The target is an amidohydrolase from Desulfobacterales: MPIIVIDSHYPPSINQDVLTTWLGAMEKYPRPEDLFKTLIQSAVSSNYDGLRVFSAFQTNPGKYEEAAAYFTKFMTSFFHIEDYYYEMSTWATIEEAMESIGAKMPERS

The starting design was a 69-residue minibinder: PIKVKSLKEAEEQIAILSDRRKKKGKLSASDADEYRNVGIGMARAMWKYAPGDLEALQQIVEIFDAAAN

In silico complex, binder last:
Amino acid sequence: MPIIVIDSHYPPSINQDVLTTWLGAMEKYPRPEDLFKTLIQSAVSSNYDGLRVFSAFQTNPGKYEEAAAYFTKFMTSFFHIEDYYYEMSTWATIEEAMESIGAKMPERS
Amino acid sequence: PIKVKSLKEAEEQIAILSDRRKKKGKLSASDADEYRNVGIGMARAMWKYAPGDLEALQQIVEIFDAAAN
């Protein structure tokens, strides 16, 4: 069950355009309820370089390609914004990594 | 336009406007939660970046106000 991470950063001067675009994208591309679980719901931060928004989603079994396609389509909404940068990356869970070497995670709650 | 005098007021207005938008829009439950949290998180991040910049907070509130109407 891979995790999809979307990590973006941009200068505060374009924040109005980014925020407006993001709100419109949420309406245009409604989040599918059956493809993934949200692990980090668009955490927002800032530093001296600008604003950063970080999201993480754990894909449901067998749904990685559909989830990745959804996020790719969603992020096309931002292609018109100069100086907006993002990276979409895929991460194995520690459980998946340990299973690949024949190990098992202790259960936690 | 809605005027805010502090980060706390901006957060309160964003919460109110997000609830109004949720009642009008076709957002999923998780999208509705994200809508509100991004607005509040953005206000906090902008205030950290430029402490005292009430105009920056006002712009965020205005975007949420427009989306709520």

The site combined a helical stretch of the target, displaying Leu19, Trp22, Leu23 and Met26, with strands carrying Tyr10, Val44 and Val53. Around this largely hydrophobic surface lay the polar Asn15, Gln16, Glu27, Arg31 and Gln41. The binder made most of its contacts through helix 2, while helix 3 covered the target's Gln16, Leu19 and Leu23.

All structures and outcomes here were computed, with no affinities measured. Each mutant was compared with the reference, the best design up to that point.

## D31E

D31E, in helix 2, ranked better and became the reference. Like the aspartate, Glu31 lay against the target's Met26 and Arg31 and hydrogen-bonded to the Arg31 backbone, though the salt bridge was gone. The binder's Met42 also reached target Leu19. These contacts do not clearly explain the gain.

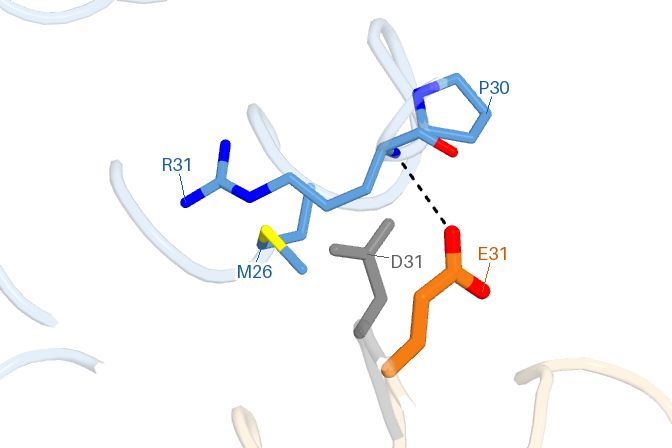
D31E beside Met26, Pro30 and Arg31, with the old side chain gray, the new one orange and target residues blue. Only one of the repeated predictions is pictured each time, with dashes for its possible hydrogen bonds; the text follows the consensus of the predictions, so the two can differ.

## E31L

With E31L, predicted binding was weaker, so Glu31 stayed. Leucine still touched the target's Met26 but lost Arg31, including the backbone hydrogen bond. This position seems to prefer a side chain with a polar tip.

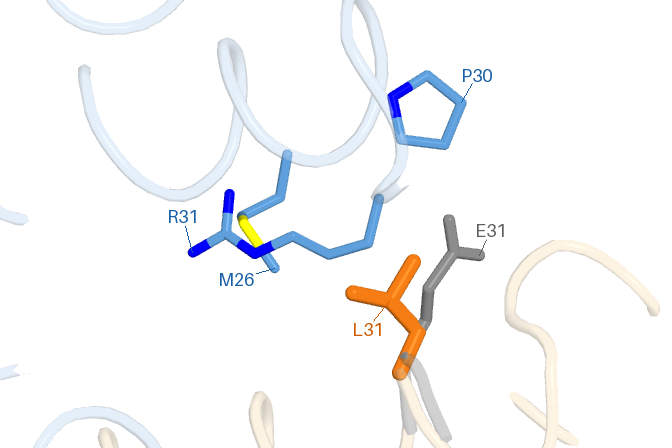
E31L with target Met26, Pro30 and Arg31.

## M46R/Y49N

The helix 2 pair M46R/Y49N ranked far worse and was dropped. Met46 had rested against the target's Pro12, Asn15 and Leu51, and Tyr49 against Pro12. The mutant could not be placed reliably. Losing hydrophobic cover over the proline is a plausible cause, but neither change can be blamed alone.

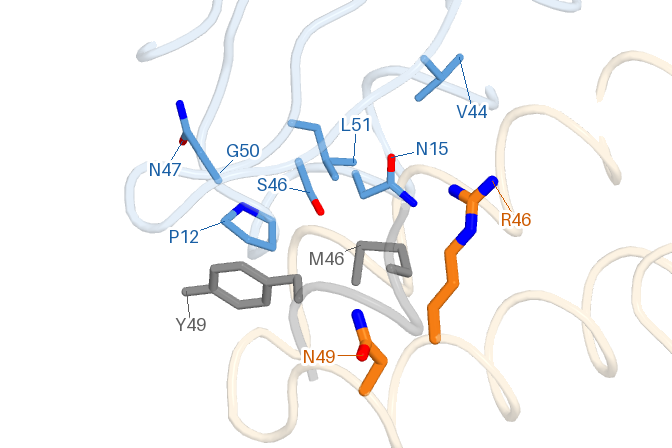
M46R/Y49N laid onto the reference pose, with target residues including Pro12, Asn15 and Leu51.

## M42N

M42N, in helix 2, was predicted to boost binding greatly and was carried forward. Methionine had leaned on the target's Asn15 and Leu19. Asparagine kept the Leu19 contact and hydrogen-bonded to Asn15, while the binder's Ala67 met target Leu23. A short amide probably suits this polar spot beside the hydrophobic patch.

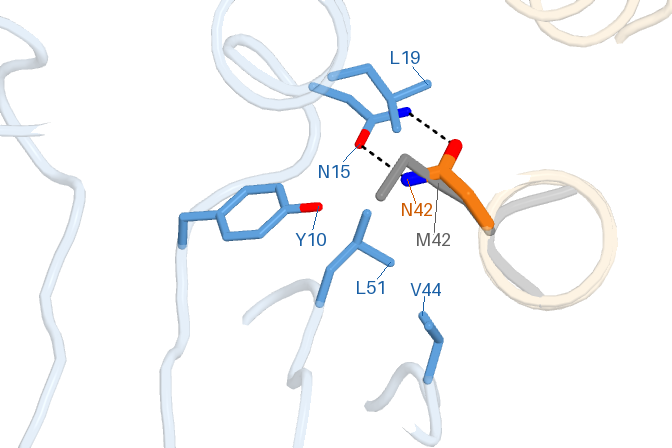
M42N among target Tyr10, Asn15, Leu19, Val44 and Leu51.

## Y35A/V38F

For Y35A/V38F, also in helix 2, predicted affinity was higher, and both changes were kept. Tyr35 had touched the target's Trp22, Leu23 and Met26 and hydrogen-bonded to the Leu23 backbone; alanine retained only Trp22. Meanwhile, where Val38 had met just Trp22, phenylalanine added target Leu19, Ser42, Val44 and Val53.

Arg21, in the binder's helix 1, took up the bond to the Leu23 backbone and settled against target Leu23 and Glu27. The new ring may have more than repaid the loss of the old one, though the changes were not tested separately.

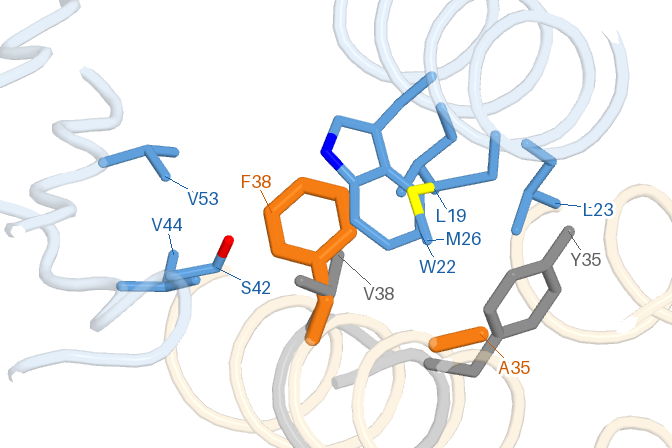
Y35A/V38F with target residues including Leu19, Trp22, Leu23 and Val44.

## E34A

E34A was predicted to be neutral and was not kept. This helix 2 glutamate had touched the target's Trp22 and Gln41 and formed a salt bridge with Arg31, whereas alanine reached only Gln41. The bridge apparently added little, as is common when water competes for the charges.

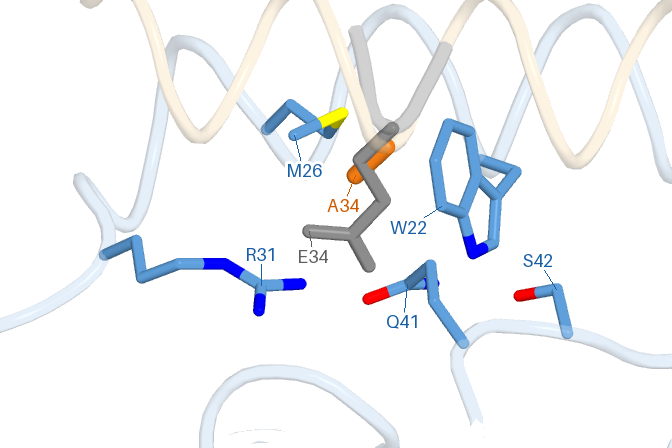
E34A near target Trp22, Met26, Arg31, Gln41 and Ser42.

## F38M

F38M ranked about the same, leaving Phe38 in place. Methionine held on to the target's Trp22 and Ser42 but gave up Leu19, Val44 and Val53. Gains elsewhere may have compensated: the binder's Asp33 and Asn37 hydrogen-bonded with target Gln41, and its Phe64 reached Leu19.

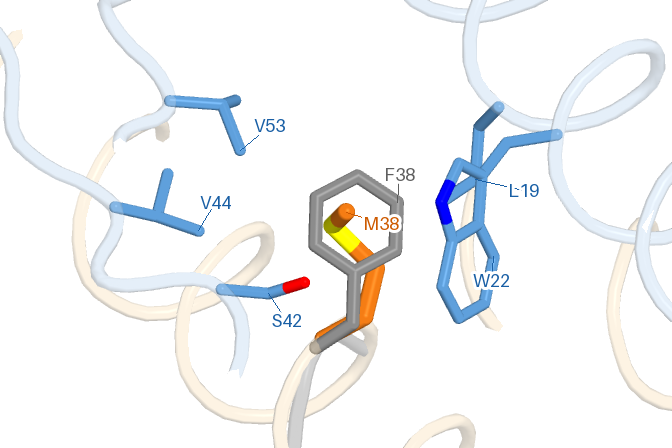
F38M with target Leu19, Trp22, Ser42, Val44 and Val53.

## F64R

After F64R, in helix 3, predicted binding was much weaker, and the reference stood. Phe64 had covered the target's Leu23, and no dependable binding mode emerged with arginine. A charged group is probably a poor neighbor for that leucine.

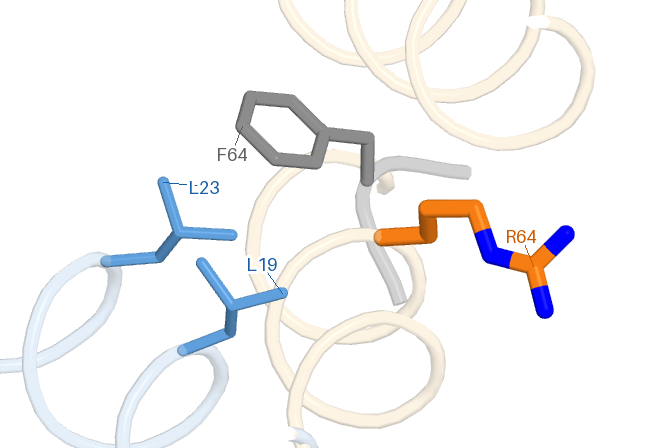
F64R laid onto the reference pose, beside target Leu19 and Leu23.

## N42H/I63T

N42H/I63T was predicted to be strongly deleterious and was discarded. In the reference, Asn42 hydrogen-bonded to the target's Tyr10 and Asn15 and touched Leu19, while Ile63, in helix 3, lay against Gln16, Leu19 and Thr20. Neither replacement held a consistent contact. The binder shifted, losing hydrogen bonds from its Arg21 and Gln59 as well. Histidine may fit poorly where asparagine sat, but its effect cannot be separated from threonine's.

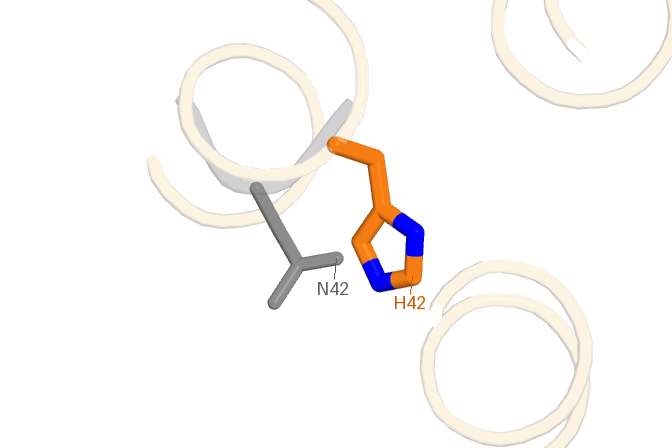
N42H, with the earlier binder laid onto the mutant's pose.

## I63V

I63V left predicted affinity essentially unchanged and was not adopted. Valine reached the same target residues, Gln16, Leu19 and Thr20, suggesting that isoleucine's extra carbon was dispensable.

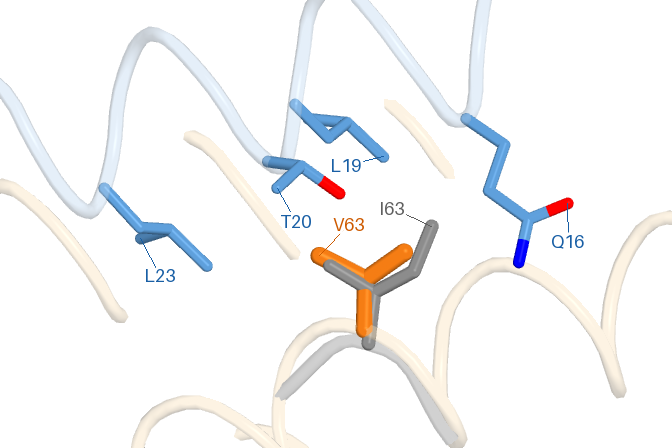
I63V with target Gln16, Leu19, Thr20 and Leu23.

## F38N

F38N was predicted to diminish binding sharply, so phenylalanine remained. Without the ring that had spanned the target's Leu19, Trp22, Val44 and Val53, the binder had no reliable placement. Since methionine was tolerated, the likely requirement is hydrophobic bulk, aromatic or not.

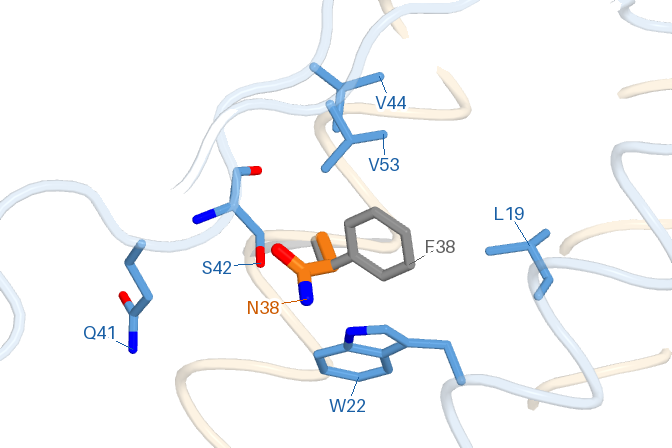
F38N laid onto the reference pose, with target residues including Leu19, Trp22, Val44 and Val53.

## I63A

I63A was predicted to be beneficial and became the reference. Isoleucine had pressed on the target's Gln16, Leu19 and Thr20, while alanine only grazed these and Leu23. The binder also lost Met46's contact with target Leu51 and Gln59's hydrogen bond to Gln16. The contacts do not explain the gain. A very small residue might ease crowding in a way valine could not.

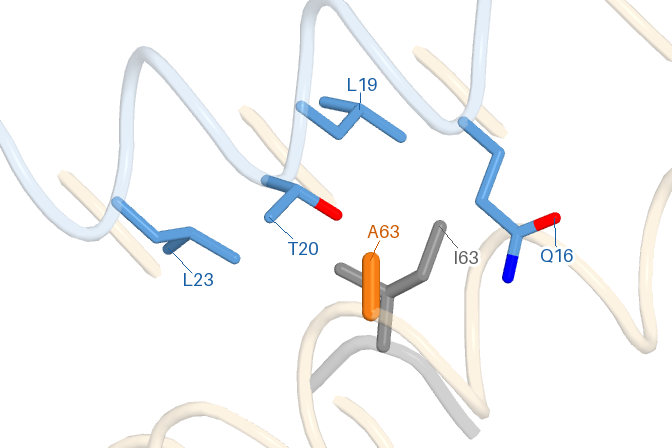
I63A beside target Gln16, Leu19, Thr20 and Leu23.

## D33E

D33E, in helix 2, made no real difference to predicted binding and was set aside. Both acids merely brushed the target's Gln41, so the added length seemingly had little to engage.

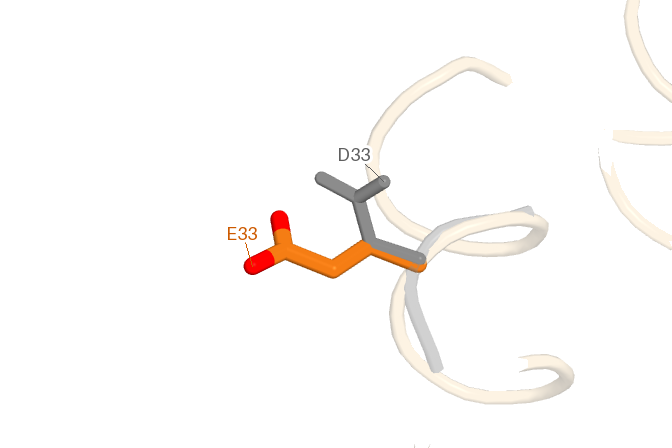
D33E, with no target residue near enough to be drawn.

## I60V

I60V, in helix 3, ranked level with the reference, which was retained. Valine preserved the contact with target Leu19, and the binder's Met46 regained Leu51. A slightly smaller hydrophobic residue appeared to serve equally well.

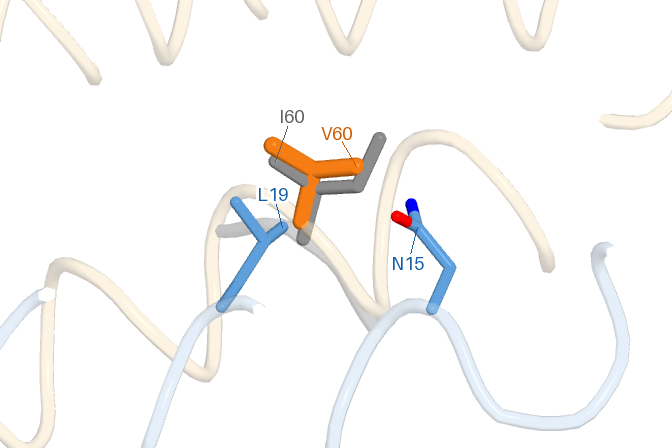
I60V with target Asn15 and Leu19.

## Q59E

With Q59E, in helix 3, predicted affinity was far lower, and Gln59 stayed. Glutamine had rested against the target's Gln16, which glutamate hardly reached. Farther away, the binder's Arg21 lost its packing and hydrogen bond with target Leu23. The two side chains are similar in shape, so the new charge or the missing hydrogen-bond donor may be responsible, though the local contact alone hardly explains so large a drop.

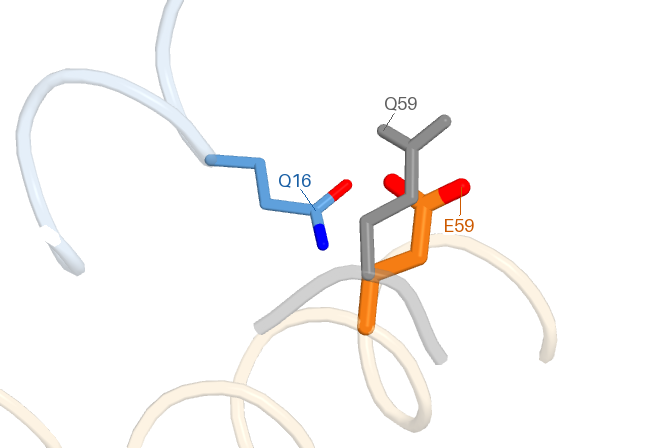
Q59E beside target Gln16.

## E62D

E62D was predicted to be neutral and was not carried forward. At either length, this helix 3 acid only skimmed the target's Gln16, consistent with a peripheral role.

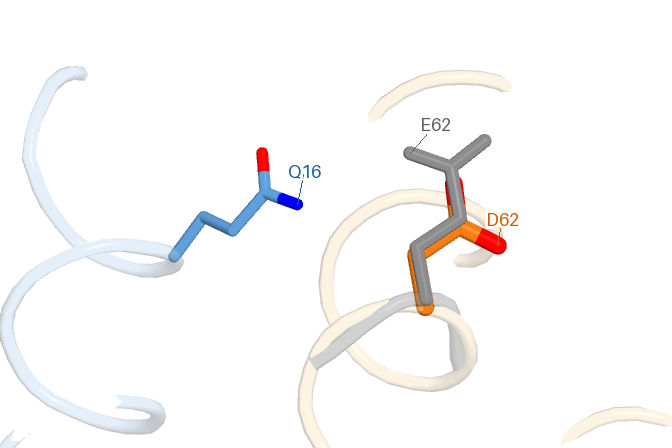
E62D near target Gln16.

## N37H

N37H, in helix 2, ranked about the same, so Asn37 remained. Asparagine had scarcely met the target's Gln41, whereas histidine lay against it and hydrogen-bonded to its backbone. Such a bond may simply replace one made with water.

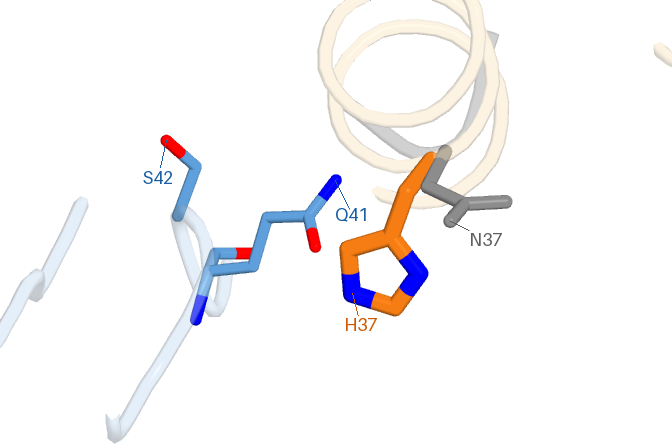
N37H with target Gln41 and Ser42.

## F64H

F64H ranked worse and was rejected. Histidine still touched the target's Leu23, but the binder's Asn42 lost its hydrogen bond to Tyr10 and its contact with Leu19, despite some added packing elsewhere. Together with the arginine mutant, this suggests that position 64 favors a nonpolar side chain.

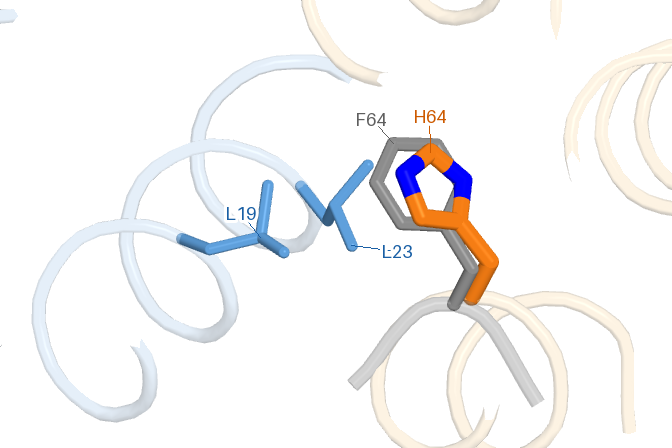
F64H beside target Leu19 and Leu23.

## I60A

I60A left predicted binding about where it was, and Ile60 was kept. Alanine only grazed the target's Asn15 and Leu19, and the binder's Arg21 lost its bond to Leu23 and its packing against Glu27. The binder's Ala63 came into contact with Leu19, perhaps covering for the missing isoleucine.

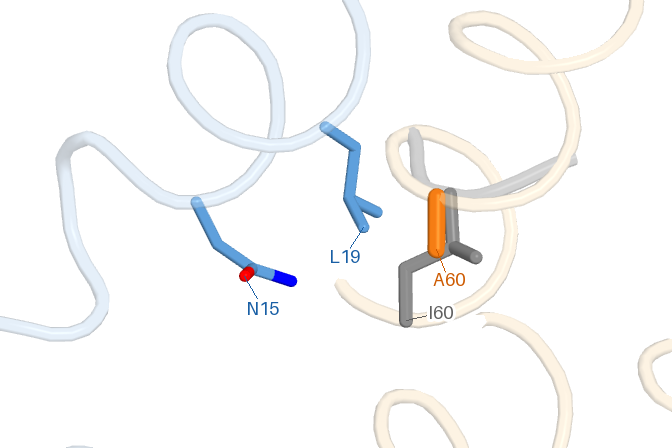
I60A with target Asn15 and Leu19.

## The resulting design

The best design carried D31E/Y35A/V38F/M42N/I63A. It ranked far better than the start, with a confidently predicted interface.

Its sequence was: PIKVKSLKEAEEQIAILSDRRKKKGKLSASEADEARNFGIGNARAMWKYAPGDLEALQQIVEAFDAAAN

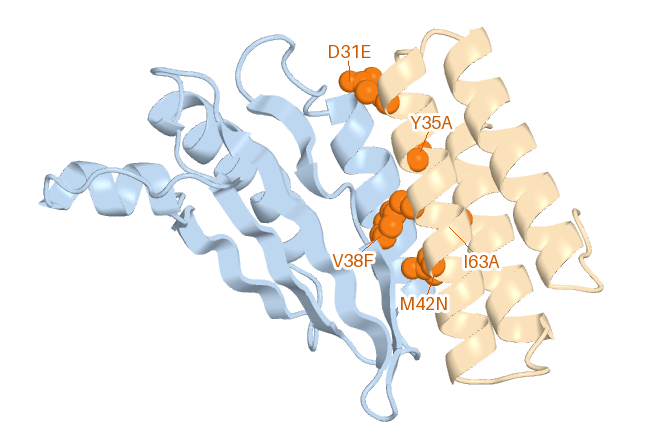
The final complex, with the target pale blue, the binder pale orange and side chains that differ from the start as orange spheres.

## What this target wants

The predictions favor a hydrophobic center with a few well-placed polar groups. Binder position 38 needs a sizable nonpolar residue, phenylalanine or methionine, against the target's Trp22, and position 64 favors phenylalanine over Leu23. The binder's Met46 and Tyr49, covering target Pro12, appear worth keeping, though they were changed only together.

Among polar residues, the predictions favor asparagine at 42 for the target's Tyr10 and Asn15, glutamine at 59 beside Gln16, and glutamate at 31 by the Arg31 backbone. Alanine suits position 63, and it worked at 35 alongside Phe38. Positions 33, 34, 37, 60 and 62 tolerated the changes tried.

The changes to avoid, according to the predictions, are a small polar residue at 38, polar or charged residues at 64 or at 46 and 49 together, an acid at 59, leucine at 31, and the N42H/I63T pair.